# Tuning a nanobody against a HEAT repeat protein

The target is a HEAT repeat domain-containing protein, or possibly one domain of it. The binding site spans several helices and the N-terminal tail, mixing acidic side chains with nonpolar patches.

Target sequence: MHWSLSERNNMDRPERSEFDSVDPAPPSENKDIVSLRTSLCNEKERMFLRMRALFSLRNIGGKEAVDALAAAFESDSALLKHEIAYVMGQMQDSSAVPHLIDRLADMNEDVMVRHEAAEALGAIGDRVAMATLEEYVNDESVVVAESCEVAIDLLDYVSSKRLDYSQ

The binder is a nanobody of 119 residues, starting from this sequence: QVQLQESGGGLVQAGGSLRLSCAASGFTVSTYYMGWYRQAPGKEREFVAWILRSGATVYADSVKGRFTISRDNAKNTVYLQMNSLKPEDTAVYYCARDNTPSVTFDLYWGQGTQVTVSS

Here is the predicted structure of the unmutated complex.
């Protein structure tokens, strides 16, 4: 069964910024998801090359690319995992939501990753994440708690604009 | 080798409760996202609940507050406690081993258990 049903793909989402960002690494020219996943998950590979695979997967998009990115949440590198959560927020694909919930809810996970997972859930805009964000809005880590607060407010903001249109 | 065996379905009156069980073998339930899905006659199979590796749970809006997913890692079993049942909950309920970060996408289904809620 697939999380990314067509109904979820049609929901209103937070607006993307008009400013382009500069990625830490240029996307790999390789477009083969299996090969990219292998490179991304290779703990012995240079971080720059792992990030090139990460940004290529972001650009490919879709559930298969999201799943490939999520596989590297097993990495020892909090930096890499943070970037995975970050690009999942950029992709705004609801199939990432269970992976991000799992990262936020893992109390053994680095707070760098947990806070970014919360922000990504807000950026994706799928309200199924609301209950989890509310659970961690008073987290012992201030950066996690504040990230949940911002994500909750963003989800509510998007909903309030939808309700305005109902008039 | 991988097996999911659902049980606990049956006929129940509206407002009643049932507890579904999903006994797993050939893998460890705590290392996967585990879930329940259901399919009513003439409808597509739909998501009901997930329990993630962290223990976090996710519910479809239609069941939130009435259904509770849980797992017992010692018994390698996932449960769905269904309370305040309604006729529209009538469906075949499937246990699923769903996606996980450490494994290539590999969705696996049990055979299903029938739940029928009479009005």
């Amino acid at each position: 069964m697939h999380w990314s049903l067509s109904e979820r793909n049609n929901m209103d989402r937070p607006e993307r910024s008009e400013f382009d960002s500069v990625d830490p690494a240029p996307p790999s020219e390789n477009k083969d998801i299996v090969s990219l996943r292998t490179s991304l998950c290779n703990e012995k590979e240079r971080m720059f090359l792992r990030m090139r695979a990460l940004f290529s997967l972001r650009n490919i998009g879709g559930k298969e690319a999201v799943d490939a990115l999520a596989a590297a949440f097993e990495s020892d590198s909090a930096l890499l995992k943070h970037e995975i959560a970050y690009v999942m927020g950029q992709m705004q694909d609801s199939s990432a939501v269970p992976h991000l919930i799992d990262r936020l809810a893992d109390m053994n996970e680095d707070v760098m990753v947990r806070h970014e997972a919360a922000e990504a859930l807000g950026a994706i805009g799928d309200r199924v994440a609301m209950a989890t964000l509310e659970e961690y809005v008073n987290d012992e880590s201030v950066v996690v708690a504040e990230s949940c607060e911002v994500a909750i407010d963003l989800l509510d903001y998007v909903s309030s604009k939808r309700l305005d249109y109902s008039q | 080798q991988v097996q999911l065996q659902e049980s606990g379905g049956g006929l129940v009156q509206a407002g009643g409760s049932l507890r579904l069980s999903c006994a797993a073998s050939g893998f460890t339930v705590s290392t996967y996202y585990m879930g329940w899905y259901r399919q009513a006659p003439g409808k597509e199979r739909e998501f009901v609940a997930w329990i993630l590796r962290s223990g976090a749970t996710v519910y479809a809006d239609s069941v939130k507050g009435r259904f509770t997913i849980s797992r017992d890692n010692a018994k390698n079993t996932v449960y769905l406690q269904m309370n305040s049942l309604k006729p529209e909950d009538t469906a075949v309920y499937y246990c699923a081993r769903d996606n996980t970060p450490s494994v290539t996408f590999d969705l696996y289904w049990g055979q299903g258990t029938q739940v029928t809620v009479s009005s």

Residues are numbered sequentially along each chain, not by an antibody scheme. Each mutant carries one swap and is compared with the incumbent, the best design so far. All structures and binding effects here are computed rather than measured.

## CDR2 and CDR1 around the target's Asp102

The predicted verdict on Ser54Thr is neutral for binding. In CDR2, serine hydrogen-bonds to the target's Asp102 and rests against its Ala105 and Asp106. Threonine keeps the hydroxyl and these contacts, and its added packing on Asp102 brings no clear benefit. Serine stays.

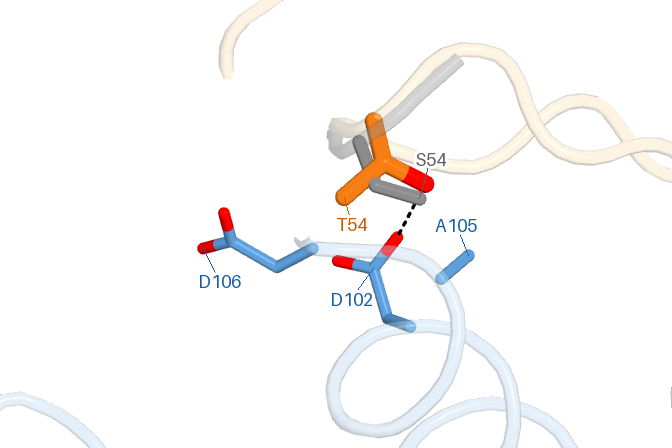
Ser54Thr, with the old side chain in gray, the new one in orange, and target residues Asp102, Ala105 and Asp106 in blue. Only one of the repeated predictions is pictured each time, with dashes for its possible hydrogen bonds; the text follows the consensus of the predictions, so the two can differ.

Given Tyr33Thr, the mutant is expected to fall far short of the incumbent. This CDR1 tyrosine hydrogen-bonds to the target's His99 and lies against both His99 and Asp102. Threonine is probably too short to do the same, and the mutant has no reliable modelled position on the target.

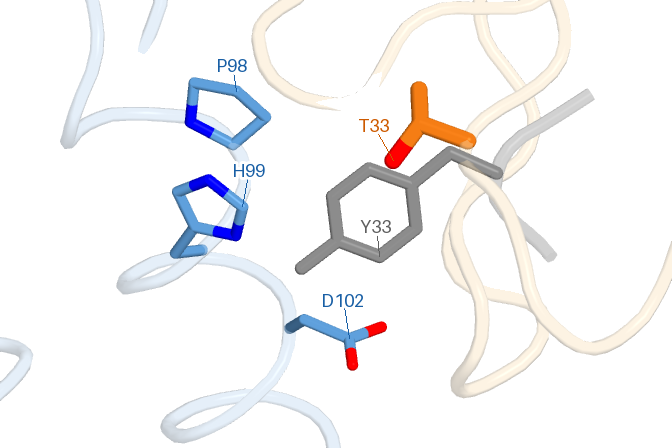
Tyr33Thr beside target residues Pro98, His99 and Asp102.

If the binder acquires Tyr33Asn, the complex is predicted to be far less stable. Again, no dependable pose emerges. Asparagine can form hydrogen bonds, but it lacks the reach and broad face of the tyrosine ring.

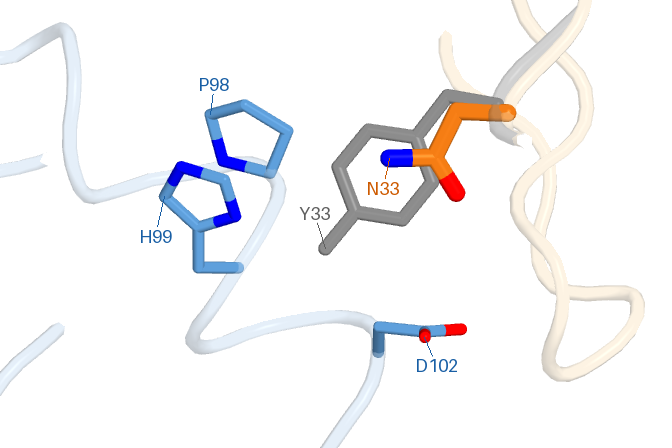
Tyr33Asn laid onto the incumbent's pose, near target residues Pro98, His99 and Asp102.

## CDR3 and the helix around the target's Ala70

Mutant Thr100Trp shows enhanced binding in the prediction. Threonine has no lasting contact with the target, whereas tryptophan lies against the target's Asp67, Ala70, Ala71 and His99 and hydrogen-bonds to the Asp67 backbone. The binder's Pro101 also gains a backbone hydrogen bond to target Arg37.

The small alanines plausibly leave room for a flat ring, whose NH can serve as a hydrogen-bond donor. Trp100 is carried forward.

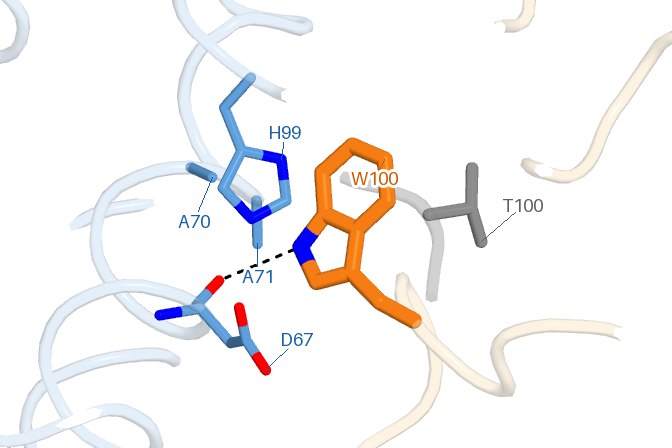
Thr100Trp with target residues Asp67, Ala70, Ala71 and His99.

## CDR2 between the target's tail and Pro98

For Trp50Val, the computed call is weaker binding than the incumbent's. Both side chains touch the target's Met1, so that contact does not explain the drop. Elsewhere, the binder's Ser54 gains packing on target Asp102, while Trp100 loses its hydrogen bond to target Asp67. The bulk of Trp50 may help seat the neighboring loops.

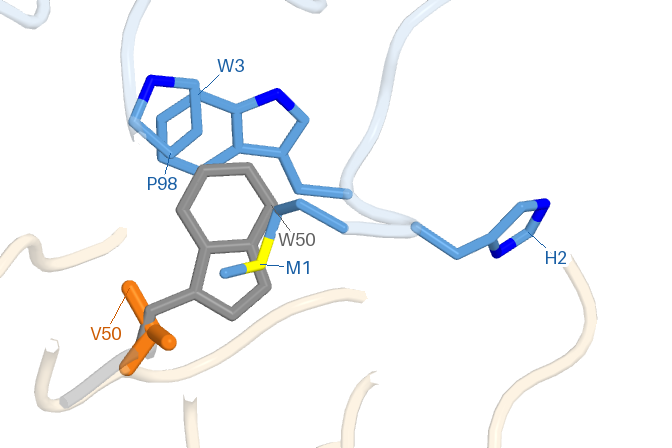
Trp50Val with target residues Met1, His2, Trp3 and Pro98.

Leu52Ile is predicted to be strongly destabilizing for binding. Leucine nestles against the target's Pro98, Ile101 and Asp102. Isoleucine loses Ile101, and the nanobody shifts, costing its Arg53 and Ser54 some of their contacts. Binder Asp98 gains a salt bridge to target Lys63 but also approaches the like charge of target Asp67. The two side chains are isomers, which suggests that this spot is sensitive to shape.

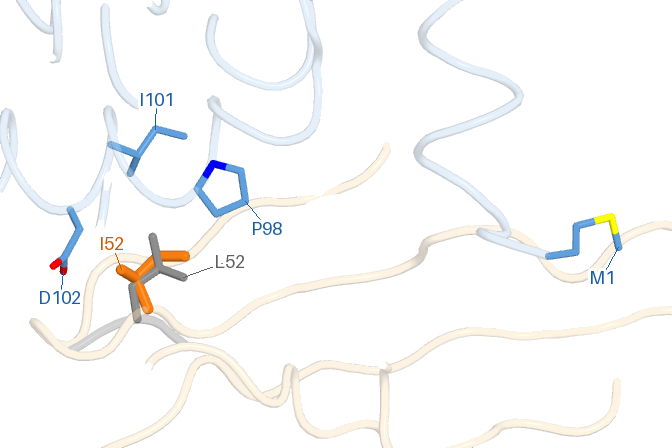
Leu52Ile with target residues Met1, Pro98, Ile101 and Asp102.

## CDR3 at the target's N-terminus

With Asp98Arg, the mutant is expected to trail the incumbent by a wide margin. The binder's aspartate hydrogen-bonds to the backbone of target Met1, and with arginine the complex cannot be placed with confidence. A long, positive donor is probably a poor substitute for a short, negative acceptor here.

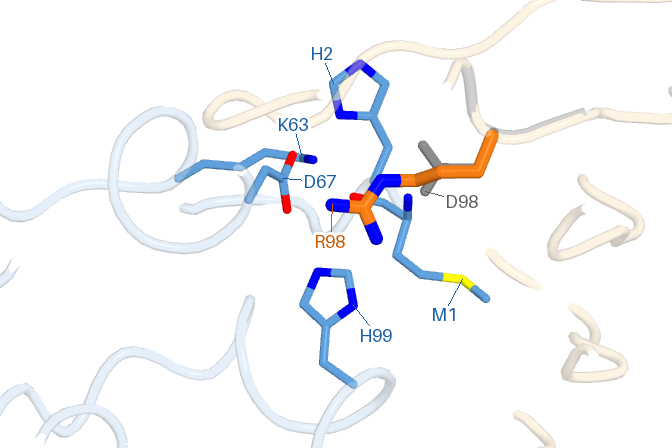
Asp98Arg laid onto the incumbent's pose, with target residues Met1, His2, Lys63, Asp67 and His99.

Assuming the binder takes on Leu107Asp, the complex is predicted to be more stable. Leucine makes no consistent contact, while aspartate hydrogen-bonds to the backbone of the target's Met1 and His2 and sits against Met1. A carboxylate likely suits the exposed NH groups at the start of a chain.

Contacts change along CDR3 too: Val103 meets target Arg37, Ser102 loses a hydrogen bond to it, and Phe105 leaves target Glu64 and Asp67. Asp107 joins Trp100 in the incumbent.

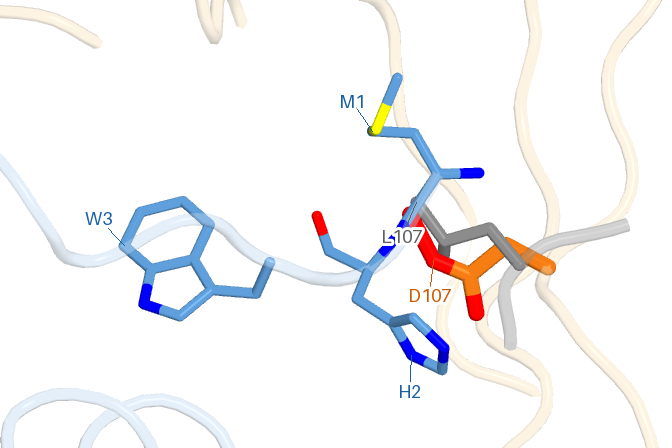
Leu107Asp with target residues Met1, His2 and Trp3.

## Along CDR2 and across to CDR1

Mutant Thr57Lys leaves predicted binding about where it was. Threonine only grazes the target's Thr132, and lysine finds no regular partner, as might be expected at the rim of an interface. The binder's Asp107 loses its contacts with target Met1 at no evident cost. The swap is not kept.

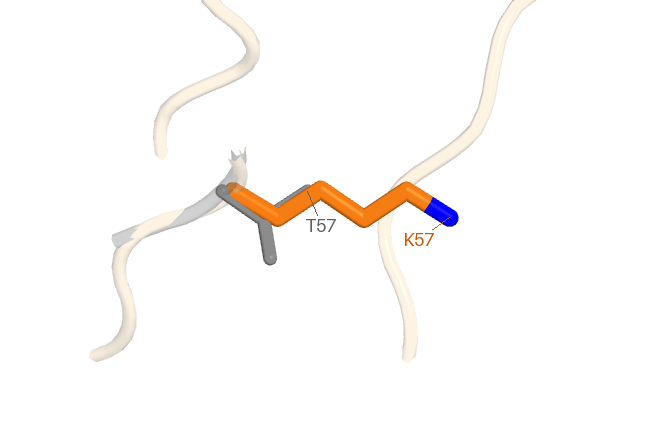
Thr57Lys, with no target residue close enough to draw.

The computed call on Arg53Pro is greatly weakened binding. Arginine forms a salt bridge with the target's Glu74 and a backbone hydrogen bond to its Asp102. Proline, which has neither a charge nor a backbone NH, merely brushes Asp102. The binder's Asp107 also lets go of the target's tail, so the damage may extend beyond CDR2.

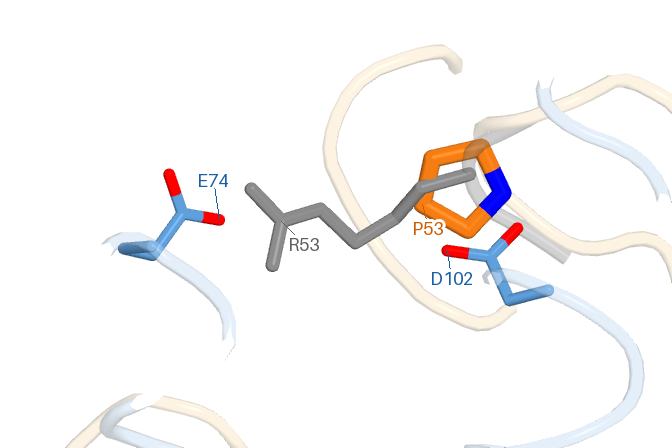
Arg53Pro with target residues Glu74 and Asp102.

For Leu52Glu, the predicted verdict is severely destabilizing. Leucine's fit against the target's Pro98, Ile101 and Asp102 gives way to an uncertain pose. A likely cause is the placement of a negative charge on a largely nonpolar patch beside an aspartate.

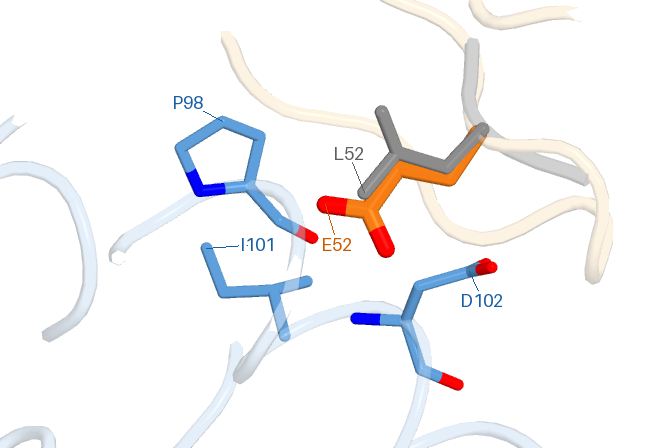
Leu52Glu laid onto the incumbent's pose, with target residues Pro98, Ile101 and Asp102.

Given Leu52Tyr, binding is expected to fall well below the incumbent's. No trustworthy pose shows what replaces leucine's contacts. Tyrosine offers plenty of nonpolar surface, but its rigid ring may be too large for the space.

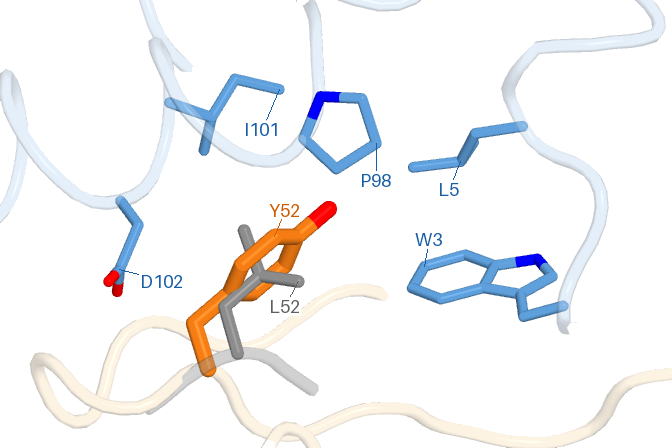
Leu52Tyr with target residues Trp3, Leu5, Pro98, Ile101 and Asp102.

If Tyr33Asn is made again, now alongside Trp100 and Asp107, the modelled complex is far less stable. Asparagine only skims the target's Pro98, His99 and Asp102, where tyrosine packs, and the hydrogen bond to His99 disappears. The nanobody shifts, drawing its Trp100 off target Asp67 and bringing its Arg53 near the similarly charged target Arg103. The CDR3 swaps evidently cannot cover for the missing tyrosine.

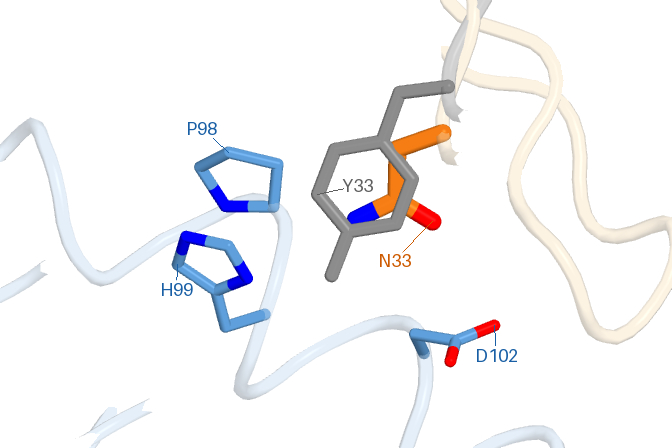
Tyr33Asn with target residues Pro98, His99 and Asp102.

## The middle of CDR3

Mutant Phe105Gly has enhanced predicted binding. The contacts do not say why: neither the incumbent's phenylalanine nor the glycine engages the target steadily, and binder Asp107 even loses its hydrogen bond to target His2. Shedding an idle ring or freeing the backbone might help the loop settle. Gly105 is carried forward.

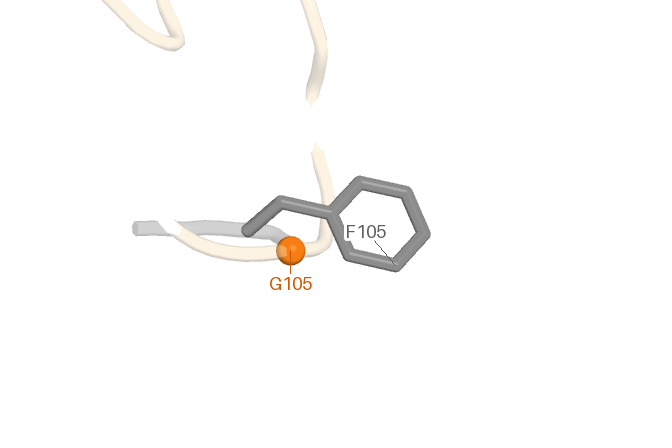
Phe105Gly, with no target residue near enough to show.

## Around the target's His99 helix and Met1

For Ser54His, the computed call is weakened binding. Histidine keeps the hydrogen bonds to the target's Asp102 and adds one to its Asp106, but loses touch with its Ala105. The binder's Tyr37 and Arg53 gain contacts, while its Asp98 loses the bond to target Met1. Since threonine is tolerated here, a small side chain may matter more than extra polar contacts.

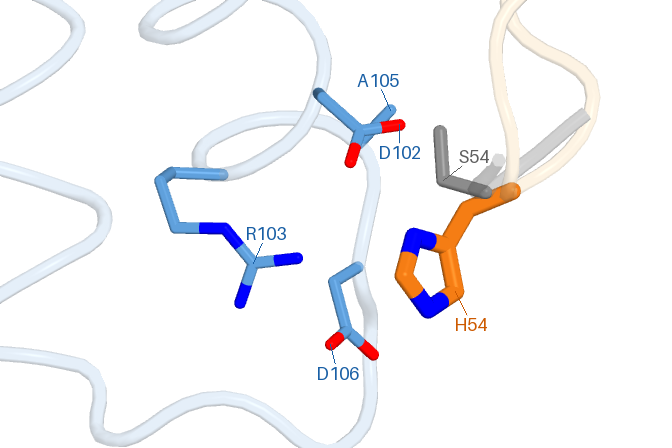
Ser54His with target residues Asp102, Arg103, Ala105 and Asp106.

Tyr33Phe comes out as destabilizing in the prediction. Phenylalanine still covers the target's Pro98, His99 and Asp102 but cannot hydrogen-bond to His99. The binder's Val58 and Asp107 also lose packing on the target's tail. The penalty is milder than with threonine or asparagine, suggesting that both ring and hydroxyl contribute.

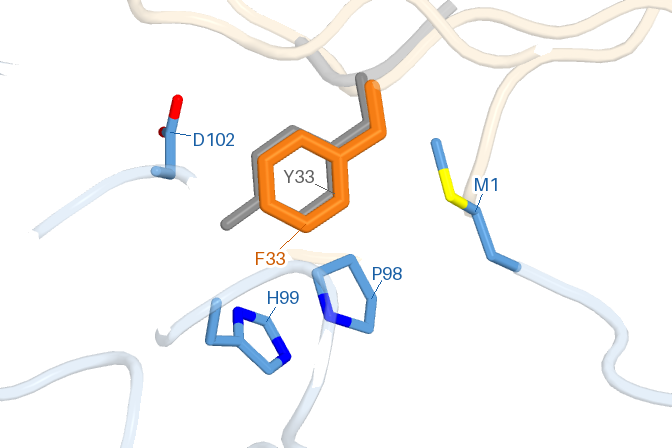
Tyr33Phe with target residues Met1, Pro98, His99 and Asp102.

With Ala96Val, the mutant is expected to roughly equal the incumbent. Alanine touches the target's Met1, valine does not do so consistently, and binder Tyr33 loses contact with target Pro98. These contacts appear to count for little, and alanine stays.

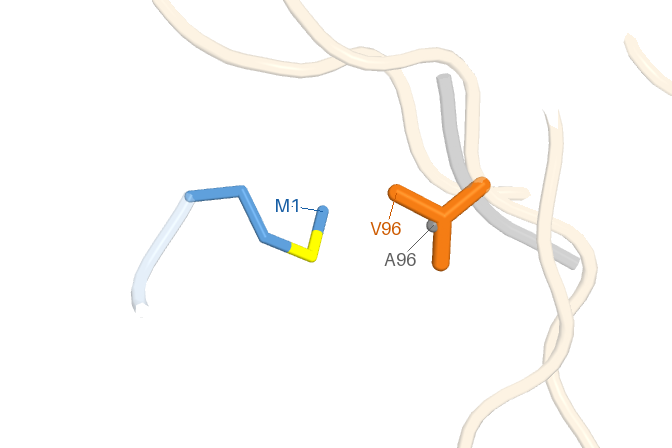
Ala96Val beside target residue Met1.

Assuming the binder acquires Leu52Arg, the complex is predicted to be much less stable. It has no reliable pose, probably because a long, charged side chain cannot reproduce leucine's compact fit against the target's Pro98 and Ile101, even with the target's acidic Asp102 nearby.

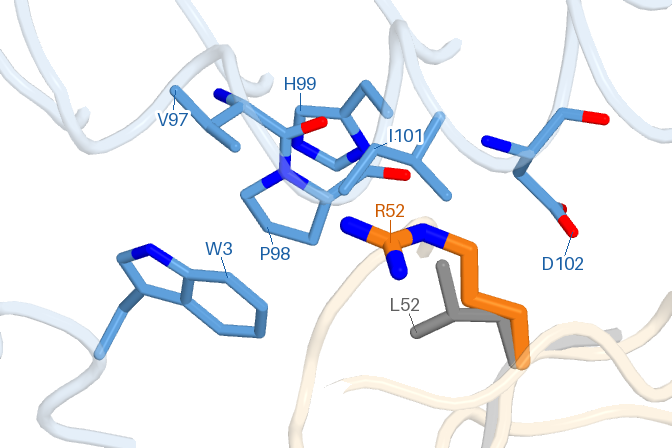
Leu52Arg laid onto the incumbent's pose, with target residues including Pro98, Ile101 and Asp102.

## What this target wants from a binder

The best design is Thr100Trp/Phe105Gly/Leu107Asp. It is predicted to bind far better than the start, and its interface is modelled with confidence.

Final sequence: QVQLQESGGGLVQAGGSLRLSCAASGFTVSTYYMGWYRQAPGKEREFVAWILRSGATVYADSVKGRFTISRDNAKNTVYLQMNSLKPEDTAVYYCARDNWPSVTGDDYWGQGTQVTVSS

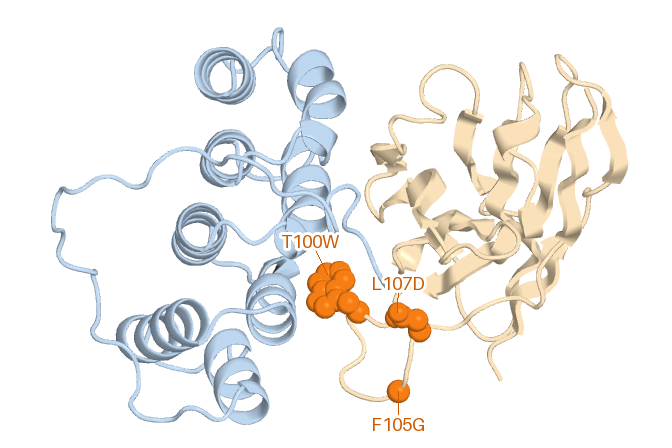
The final complex, with the target in pale blue, the binder in pale orange and the side chains that differ from the start as orange spheres.

The predictions favor a close fit along the target's Pro98 to Asp102 stretch. On the binder, that means tyrosine at 33 for its ring and hydroxyl, leucine at 52 for its nonpolar shape, and a small hydroxyl side chain at 54. Arginine at 53 supplies a salt bridge and a backbone hydrogen bond, though the proline swap cannot separate their worth. Tryptophan is preferred to valine at 50.

In CDR3, the predictions favor tryptophan at 100 to cover the target's Ala70 and Ala71, and aspartates at 98 and 107 to meet its N-terminal backbone. With those in place, glycine beats phenylalanine at 105, for reasons that remain unclear.

Binder positions 57 and 96 each tolerate the one swap tried. The changes to avoid, by these predictions, are short side chains at 33, proline at 53, histidine at 54, arginine at 98, and charge, extra bulk or different branching at 52.